The starting design was a 125-residue nanobody (VHH) modelled against large ribosomal subunit protein bL21 from Ureaplasma parvum serovar 3.

Target sequence: MFAIFQTGGKQYKVQQGEKIYVEKLDLEVGSKISFDQVIMVEGSVGTPFVKNAVVNATVIKQGKQKKINIIKFKSKKHHLKRQGHRQPYTQLVIDSISVK

Starting nanobody: QVQLVESGGGLVQAGGSLRLSCAASGFTDSIEAMAWFRRAPGKEREFVAAILFRQSVKYYADSVKGRFTISRDHAKNTVSLQMNSLRPEDTAVYYCAAKVRRLGRLSKDSSYDYWGQGTRVTVSA

Co-folded model of the target and the binder:
């Protein structure tokens, strides 16, 4: 059984036990959270969301993506600039998908 | 400045339900999360539930999970707490809080910048 849910403007297709990466949530590791913007569960499609559907998850990691080099050009001088950037993320495990 | 006004408190028998509401006014565009806390007589204020606005994430204290539901009505700048299967232990003054800072744990009262005056909930045996 799988669901598609929406958080932070992005959609995630998940099954129970799956680990996913989302935008950073300011929560401790071990926090149990719920997403109620469920677009689809088991072929049922919401309008816009499936009523009484919830995706339950646990925060398992807080981190930042590996450093990447961002190249920027300054228009007047065509100057090559390198910038380090690490995108913060939260890793979740999907505990359950419920429909009541 | 953000102003918070709670409503919906009252007296209910154990096993019953109540719905609390919190209306936010003022500079509400800066609110990142809203939460409910409660204070029982003789106890410290404790976290009940929170909702992150942009992420639509709901987070509950273990003691209320499965019985309470936090929800947001974006059009009215209102956050509600549906409380089902109430127990005498749920008797408390319930406070609405708003968090405008991006950092800070959702379950910590020190993370919240604005507070309502509270609404009393009494659950009789």
């Amino acid at each position: 059984m799988f669901a598609i849910f929406q958080t932070g403007g992005k959609q995630y297709k998940v099954q129970q036990g799956e680990k996913i990466y989302v935008e950073k949530l300011d929560l401790e590791v071990g926090s149990k959270i719920s997403f109620d913007q469920v677009i689809m569960v088991e072929g049922s499609v919401g309008t816009p969301f499936v009523k009484n559907a919830v995706v339950n998850a646990t925060v398992i990691k807080q981190g930042k993506q590996k450093k990447i080099n961002i190249i920027k050009f300054k228009s007047k001088k065509h100057h090559l600039k390198r910038q380090g950037h690490r995108q913060p993320y939260t890793q979740l495990v999907i505990d359950s998908i419920s429909v009541k | 400045q953000v102003q918070l006004v709670e409503s919906g408190g009252g007296l209910v028998q154990a096993g019953g339900s109540l719905r609390l509401s919190c209306a936010a006014s003022g500079f509400t565009d800066s609110i990142e999360a809203m939460a409910w806390f409660r204070r029982a007589p003789g106890k410290e204020r404790e976290f009940v539930a929170a909702i992150l606005f942009r992420q639509s994430v709901k987070y509950y204290a273990d003691s209320v999970k499965g019985r309470f539901t936090i929800s947001r009505d974006h059009a009215k700048n209102t956050v509600s707490l549906q409380m089902n299967s109430l127990r005498p232990e749920d008797t408390a003054v319930y406070y609405c809080a708003a968090k405008v800072r991006r950092l800070g744990r959702l379950s910590k009262d020190s993370s919240y910048d604005y507070w309502g005056q509270g609404t009393r909930v009494t659950v009789s045996a």

Residues are numbered sequentially along each chain, not by an antibody scheme. Every structure and every effect on binding described here came from computation rather than experiment.

The nanobody met the target through CDR2 and CDR3. In CDR2, Arg54 formed a salt bridge with target Glu23, Gln55 made a backbone hydrogen bond to target Thr7 and lay against Leu25, and Ser56 hydrogen-bonded to target Gln37. Val57 rested on target Leu25, Ile33 and Phe35, and Tyr59 on target Leu27, Ser31 and Ile33. Between them, Lys58 paired its backbone with that of target Ser34 and its charge with Asp36. In CDR3, Arg105 formed a salt bridge with target Glu28, and Leu106 leaned on target Leu27.

In the first trial, leucine 103 to asparagine was evaluated for its effect on binding, and the prediction was neutral. Both side chains only grazed target Asp26, which suggested that this CDR3 position contributed little. The starting design remained the incumbent, the best design so far and the basis for the next trial.

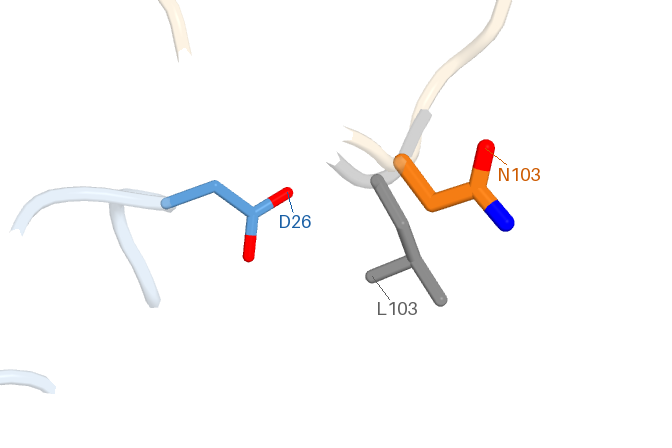
Leucine 103 to asparagine beside target Asp26, with the old side chain in gray, the new one in orange and the target in blue. Only one of the repeated predictions is pictured each time, with dashes for its possible hydrogen bonds; a bond that most other predictions lack is treated as absent in the text.

With lysine 99 to arginine and arginine 105 to leucine, in trial 2, the binder's predicted hold on the target was stronger. Lys99 had lacked a steady partner, whereas Arg99 formed a salt bridge with target Asp26. Leu105 gave up the salt bridge to target Glu28 but lay against both that residue and Leu27, and binder Leu106 gained a backbone-to-backbone hydrogen bond with target Asp26. A new charge pair and added nonpolar contact plausibly suited this acidic loop and its leucine, although neither mutation could be credited alone. Both were carried forward.

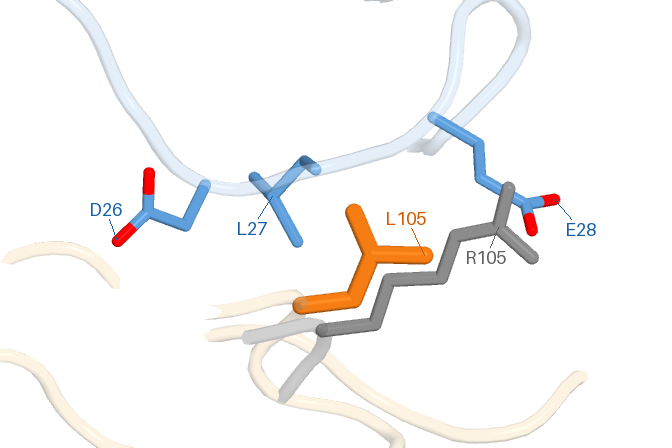
Arginine 105 to leucine, with target Asp26, Leu27 and Glu28.

Trial 3 tested tyrosine 59 to glutamate against the target and returned a predicted loss in affinity. The aromatic ring had covered target Leu27, Ser31 and Ile33, while glutamate only brushed these residues and Lys32. The salt bridge from binder Arg99 to target Asp26 also disappeared. A carboxylate was probably a poor substitute for a ring on this largely nonpolar patch, and Tyr59 was retained.

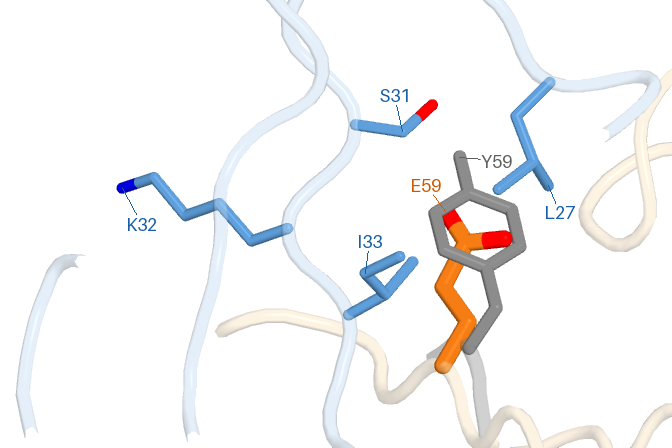
Tyrosine 59 to glutamate, with target Leu27, Ser31, Lys32 and Ile33.

In trial 4, arginine 54 to tyrosine with arginine 99 to histidine was predicted to reduce affinity sharply relative to the incumbent. Tyr54 exchanged the salt bridge with target Glu23 for contact with Gly8 and a hydrogen bond to its backbone. His99 lost target Asp26 and found no steady replacement. Removing positive partners from both acidic residues was the likely cause, though the cost could not be apportioned. Neither mutation was kept.

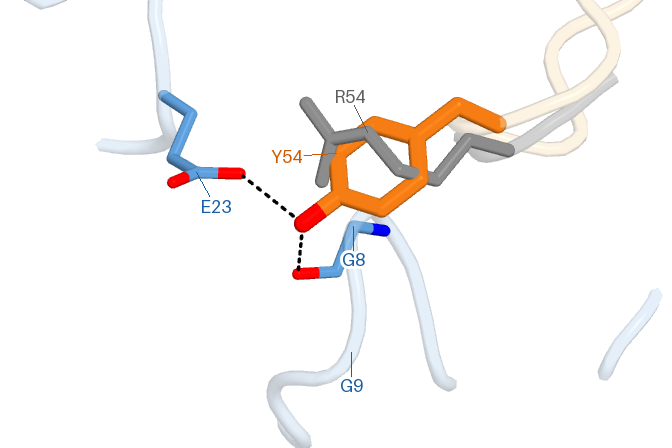
Arginine 54 to tyrosine, with target Gly8, Gly9 and Glu23.

Lysine 58 to arginine was assessed in trial 5, and its computed effect on binding was neutral. Arginine kept the backbone bond to target Ser34 and the salt bridge to Asp36. It also settled against Asp36, and binder Arg54 against target Gly8, but these additions brought no evident benefit. The incumbent stood.

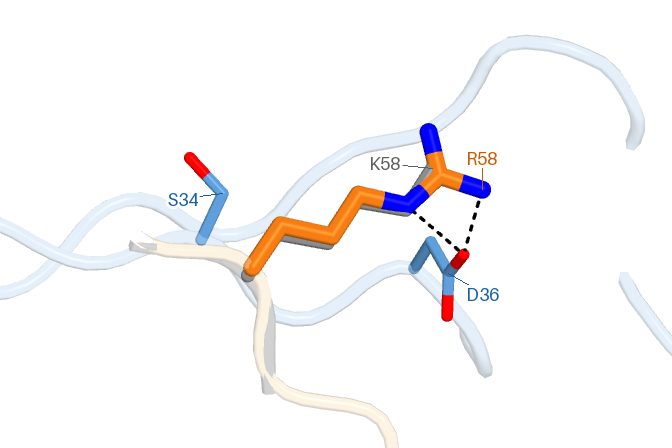
Lysine 58 to arginine, with target Ser34 and Asp36.

In the trial 6 variant, arginine 54 to lysine with glutamine 55 to serine, the modelled hold on the target was much weaker. Lys54 still paired with target Glu23, and Ser55 kept the backbone bond to target Thr7, but the shorter serine no longer reached target Leu25. That lost contact may have contributed, although this trial could not separate the mutations. Both were discarded.

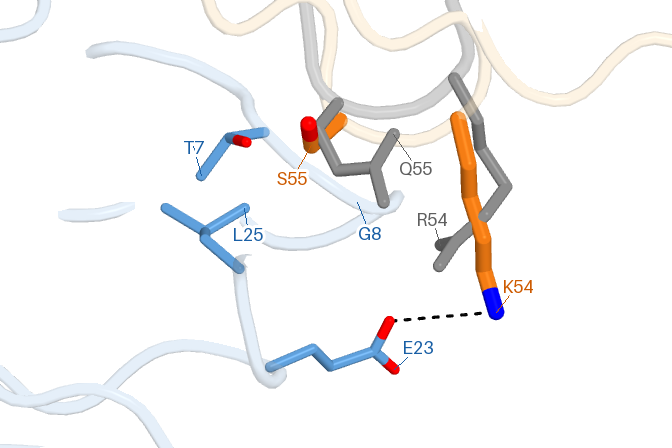
Arginine 54 to lysine and glutamine 55 to serine, with target Thr7, Gly8, Glu23 and Leu25.

Trial 7, lysine 58 to leucine, yielded a predicted gain in affinity. The backbone bond to target Ser34 persisted, the salt bridge to Asp36 was lost, and leucine rested against both residues. Nonpolar contact along this strand edge appeared to be worth more than the charge pair, perhaps because exposed salt bridges compete with water. Leu58 entered the incumbent.

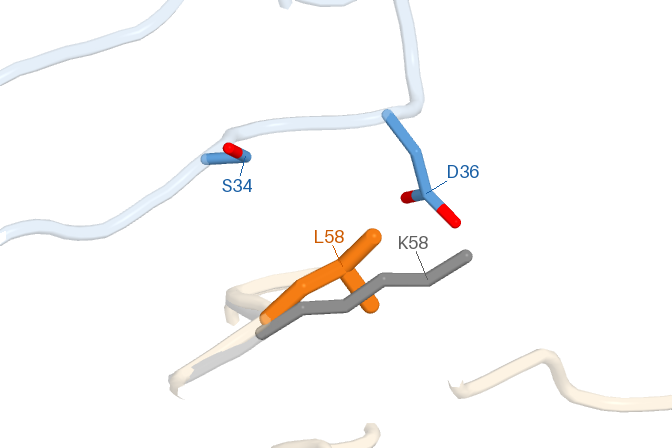
Lysine 58 to leucine, with target Ser34 and Asp36.

Compared with this new incumbent, glutamine 55 to histidine in trial 8 was predicted to reduce affinity greatly. Histidine preserved both the backbone bond to target Thr7 and the contact with Leu25, so the contacts did not explain the result. Gln55 stayed.

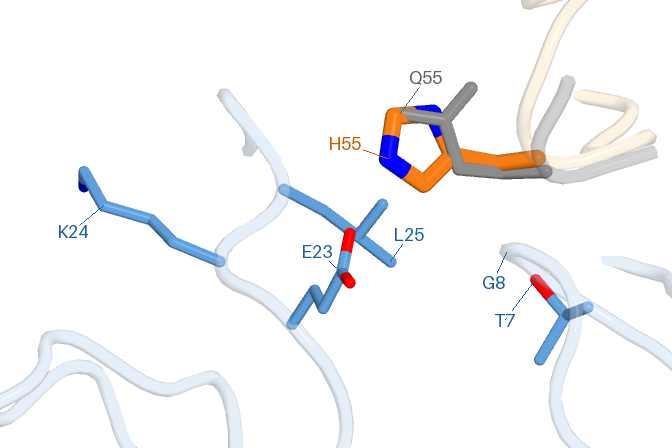
Glutamine 55 to histidine, with target Thr7, Gly8, Glu23, Lys24 and Leu25.

Trial 9 examined leucine 58 to phenylalanine, and the predicted effect on binding was neutral. Phenylalanine reproduced leucine's contacts with target Ser34 and Asp36, while binder Ser56 shifted a hydrogen bond from target Gln37 to Asp36. The site seemed to accept a larger hydrophobic group without rewarding it, and leucine was retained.

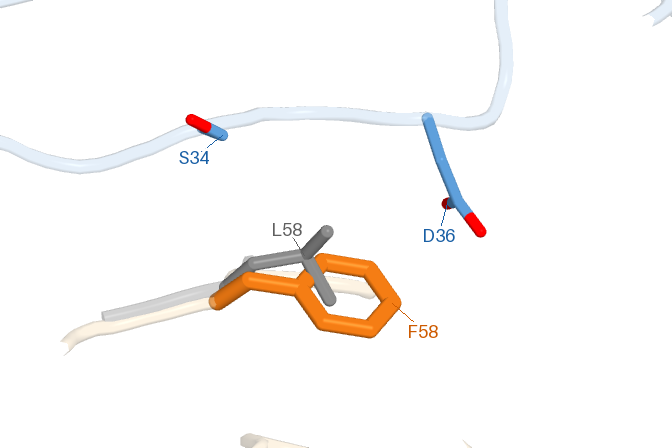
Leucine 58 to phenylalanine, with target Ser34 and Asp36.

With leucine 58 to glutamine, in trial 10, the binder's computed grip was far weaker. Glutamine kept the backbone bond to target Ser34 and the contact with Asp36, to which it added a hydrogen bond, but it no longer lay against Ser34. Lysine and arginine had also lacked that packing, suggesting that hydrophobic cover of Ser34 mattered more than a polar link to Asp36. The mutation was dropped.

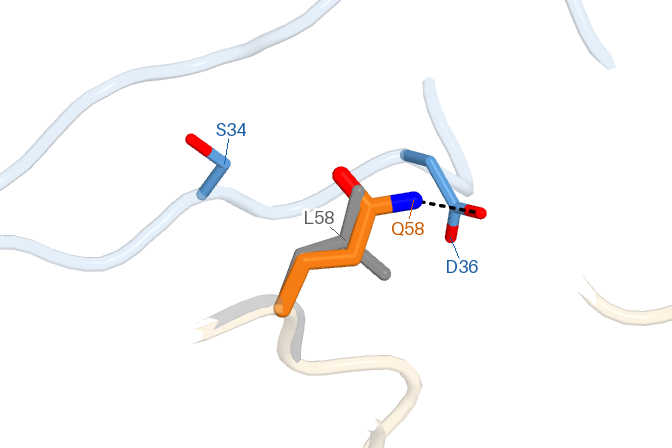
Leucine 58 to glutamine, with target Ser34 and Asp36.

Glutamine 55 to serine, tested alone in trial 11, gave a predicted loss in affinity and was not adopted. Again the backbone bond to target Thr7 survived and the contact with Leu25 did not, consistent with a need for side-chain reach. The loss was smaller than in trial 6, hinting that Lys54 had carried its own cost, although the two backgrounds differed at position 58.

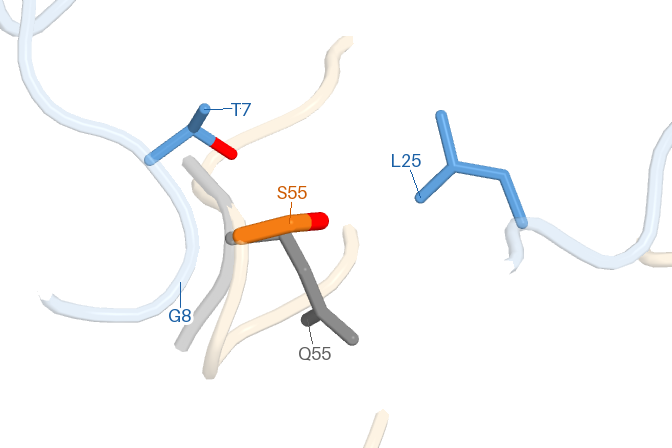
Glutamine 55 to serine, with target Thr7, Gly8 and Leu25.

In trial 12, serine 56 to methionine was expected to lower affinity relative to the incumbent. In the incumbent, Ser56 made a backbone-to-backbone hydrogen bond with target Asp36, besides touching and hydrogen-bonding to Gln37. Methionine still touched Gln37 but lost both bonds, possibly because its bulk held the loop away from the target. The incumbent was unchanged.

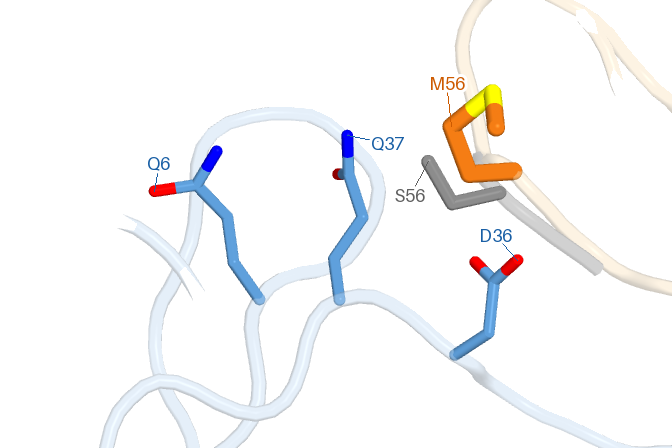
Serine 56 to methionine, with target Gln6, Asp36 and Gln37.

Serine 56 to glycine was evaluated in trial 13, and the prediction for binding was favorable. Glycine gave up the contacts with target Gln37 but kept the backbone bond to Asp36. No new contact at this position accounted for the gain; glycine's small size and conformational freedom may have let the backbones pair with less strain. Gly56 was carried forward.

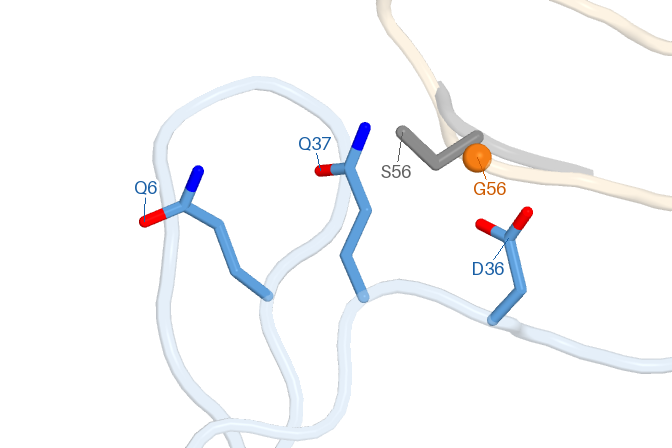
Serine 56 to glycine, with target Gln6, Asp36 and Gln37.

In the glycine 56 to lysine variant of trial 14, the predicted hold on the target was much weaker. Like methionine, lysine lay against target Gln37 and lost the backbone bond to Asp36. A new hydrogen bond from binder Tyr59 to target Ser31 and contact between binder Lys65 and target Lys32 did not compensate. Long side chains here appeared to disrupt backbone pairing, and glycine remained.

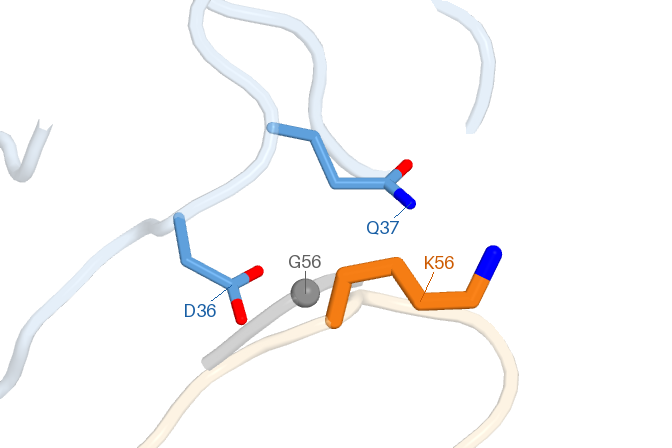
Glycine 56 to lysine, with target Asp36 and Gln37.

Trial 15, glutamine 55 to methionine, produced essentially no change in computed affinity. Methionine kept the interactions with target Thr7 and Leu25 and also reached Gly8 and Glu23, while binder Arg102 gained a hydrogen bond to the backbone of target Lys24. Glutamine and methionine share a long, flexible shape that serine and histidine lack, which may have been what this position required. The incumbent kept Gln55.

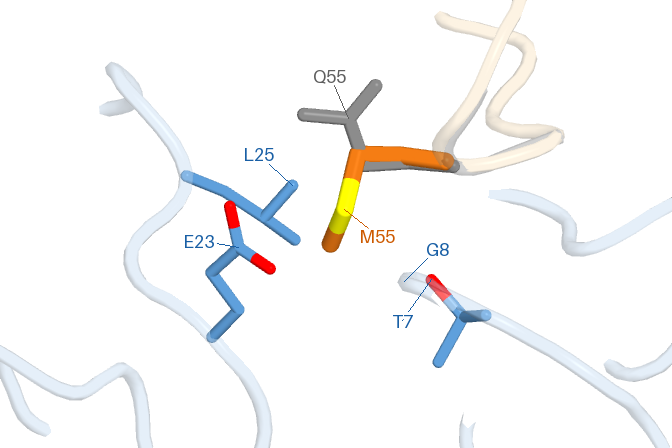
Glutamine 55 to methionine, with target Thr7, Gly8, Glu23 and Leu25.

In trial 16, leucine 58 to lysine was predicted to reduce affinity markedly against the incumbent. The reversion restored the salt bridge with target Asp36 and kept the backbone bond to Ser34, but lost the packing on Ser34. Binder Arg102 gained a salt bridge with target Asp26 and a hydrogen bond to the Lys24 backbone, without offsetting the loss. This supported the inferred preference for a hydrophobic residue at position 58, and leucine stayed.

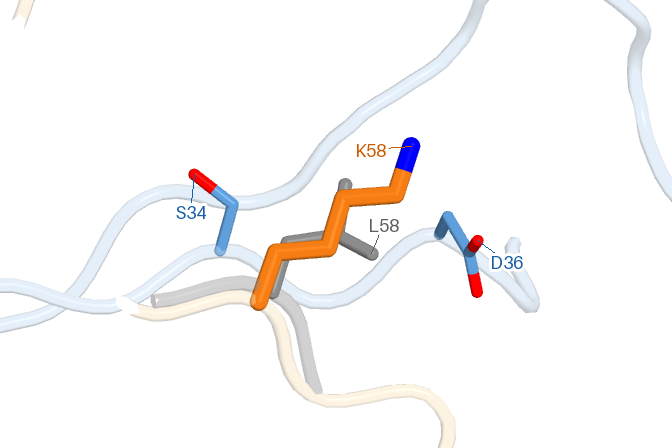
Leucine 58 to lysine, with target Ser34 and Asp36.

The best design overall came from trial 13 and combined serine 56 to glycine, lysine 58 to leucine, lysine 99 to arginine and arginine 105 to leucine. Its predicted binding was far better than that of the starting design, and its interface was modelled with confidence.

Final nanobody: QVQLVESGGGLVQAGGSLRLSCAASGFTDSIEAMAWFRRAPGKEREFVAAILFRQGVLYYADSVKGRFTISRDHAKNTVSLQMNSLRPEDTAVYYCAARVRRLGLLSKDSSYDYWGQGTRVTVSA

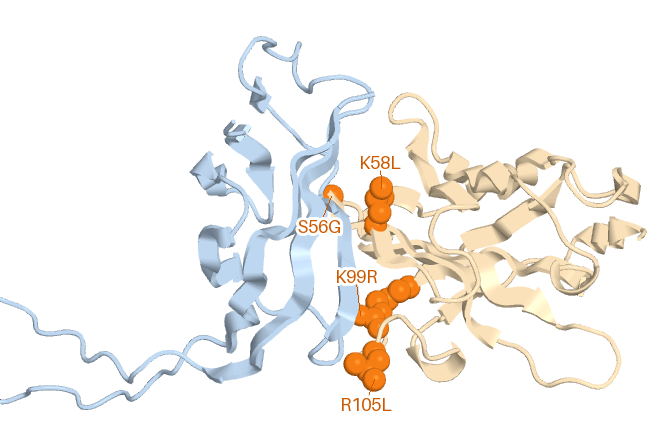
The final complex, with the target in pale blue, the binder in pale orange and the side chains that differ from the start as orange spheres.

Taken together, the predictions favored a binder whose CDR2 backbone ran closely along the target, with hydrogen bonds from Phe53, Gln55, Gly56 and Leu58 to target Gln37, Thr7, Asp36 and Ser34, respectively. The preferred residues were a long, flexible glutamine or methionine at 55, glycine at 56, and a hydrophobic leucine or phenylalanine at 58. Binder Val57, Tyr59, Leu105 and Leu106 covered the nonpolar surface formed by target Leu25, Leu27, Ile33 and Phe35, while binder Arg54 and Arg99 paired with target Glu23 and Asp26. Support was less direct for binder positions 54, 99 and 105, which changed only in paired mutations, and for 53, 57 and 106, which were never varied.

The predictions disfavored serine or histidine at 55, long side chains at 56, charged or polar residues at 58, glutamate at 59, and the joint loss of the arginines at 54 and 99. Extra polar contacts did not in themselves improve predicted binding; the favored designs kept the backbone pairing intact and the nonpolar surface covered.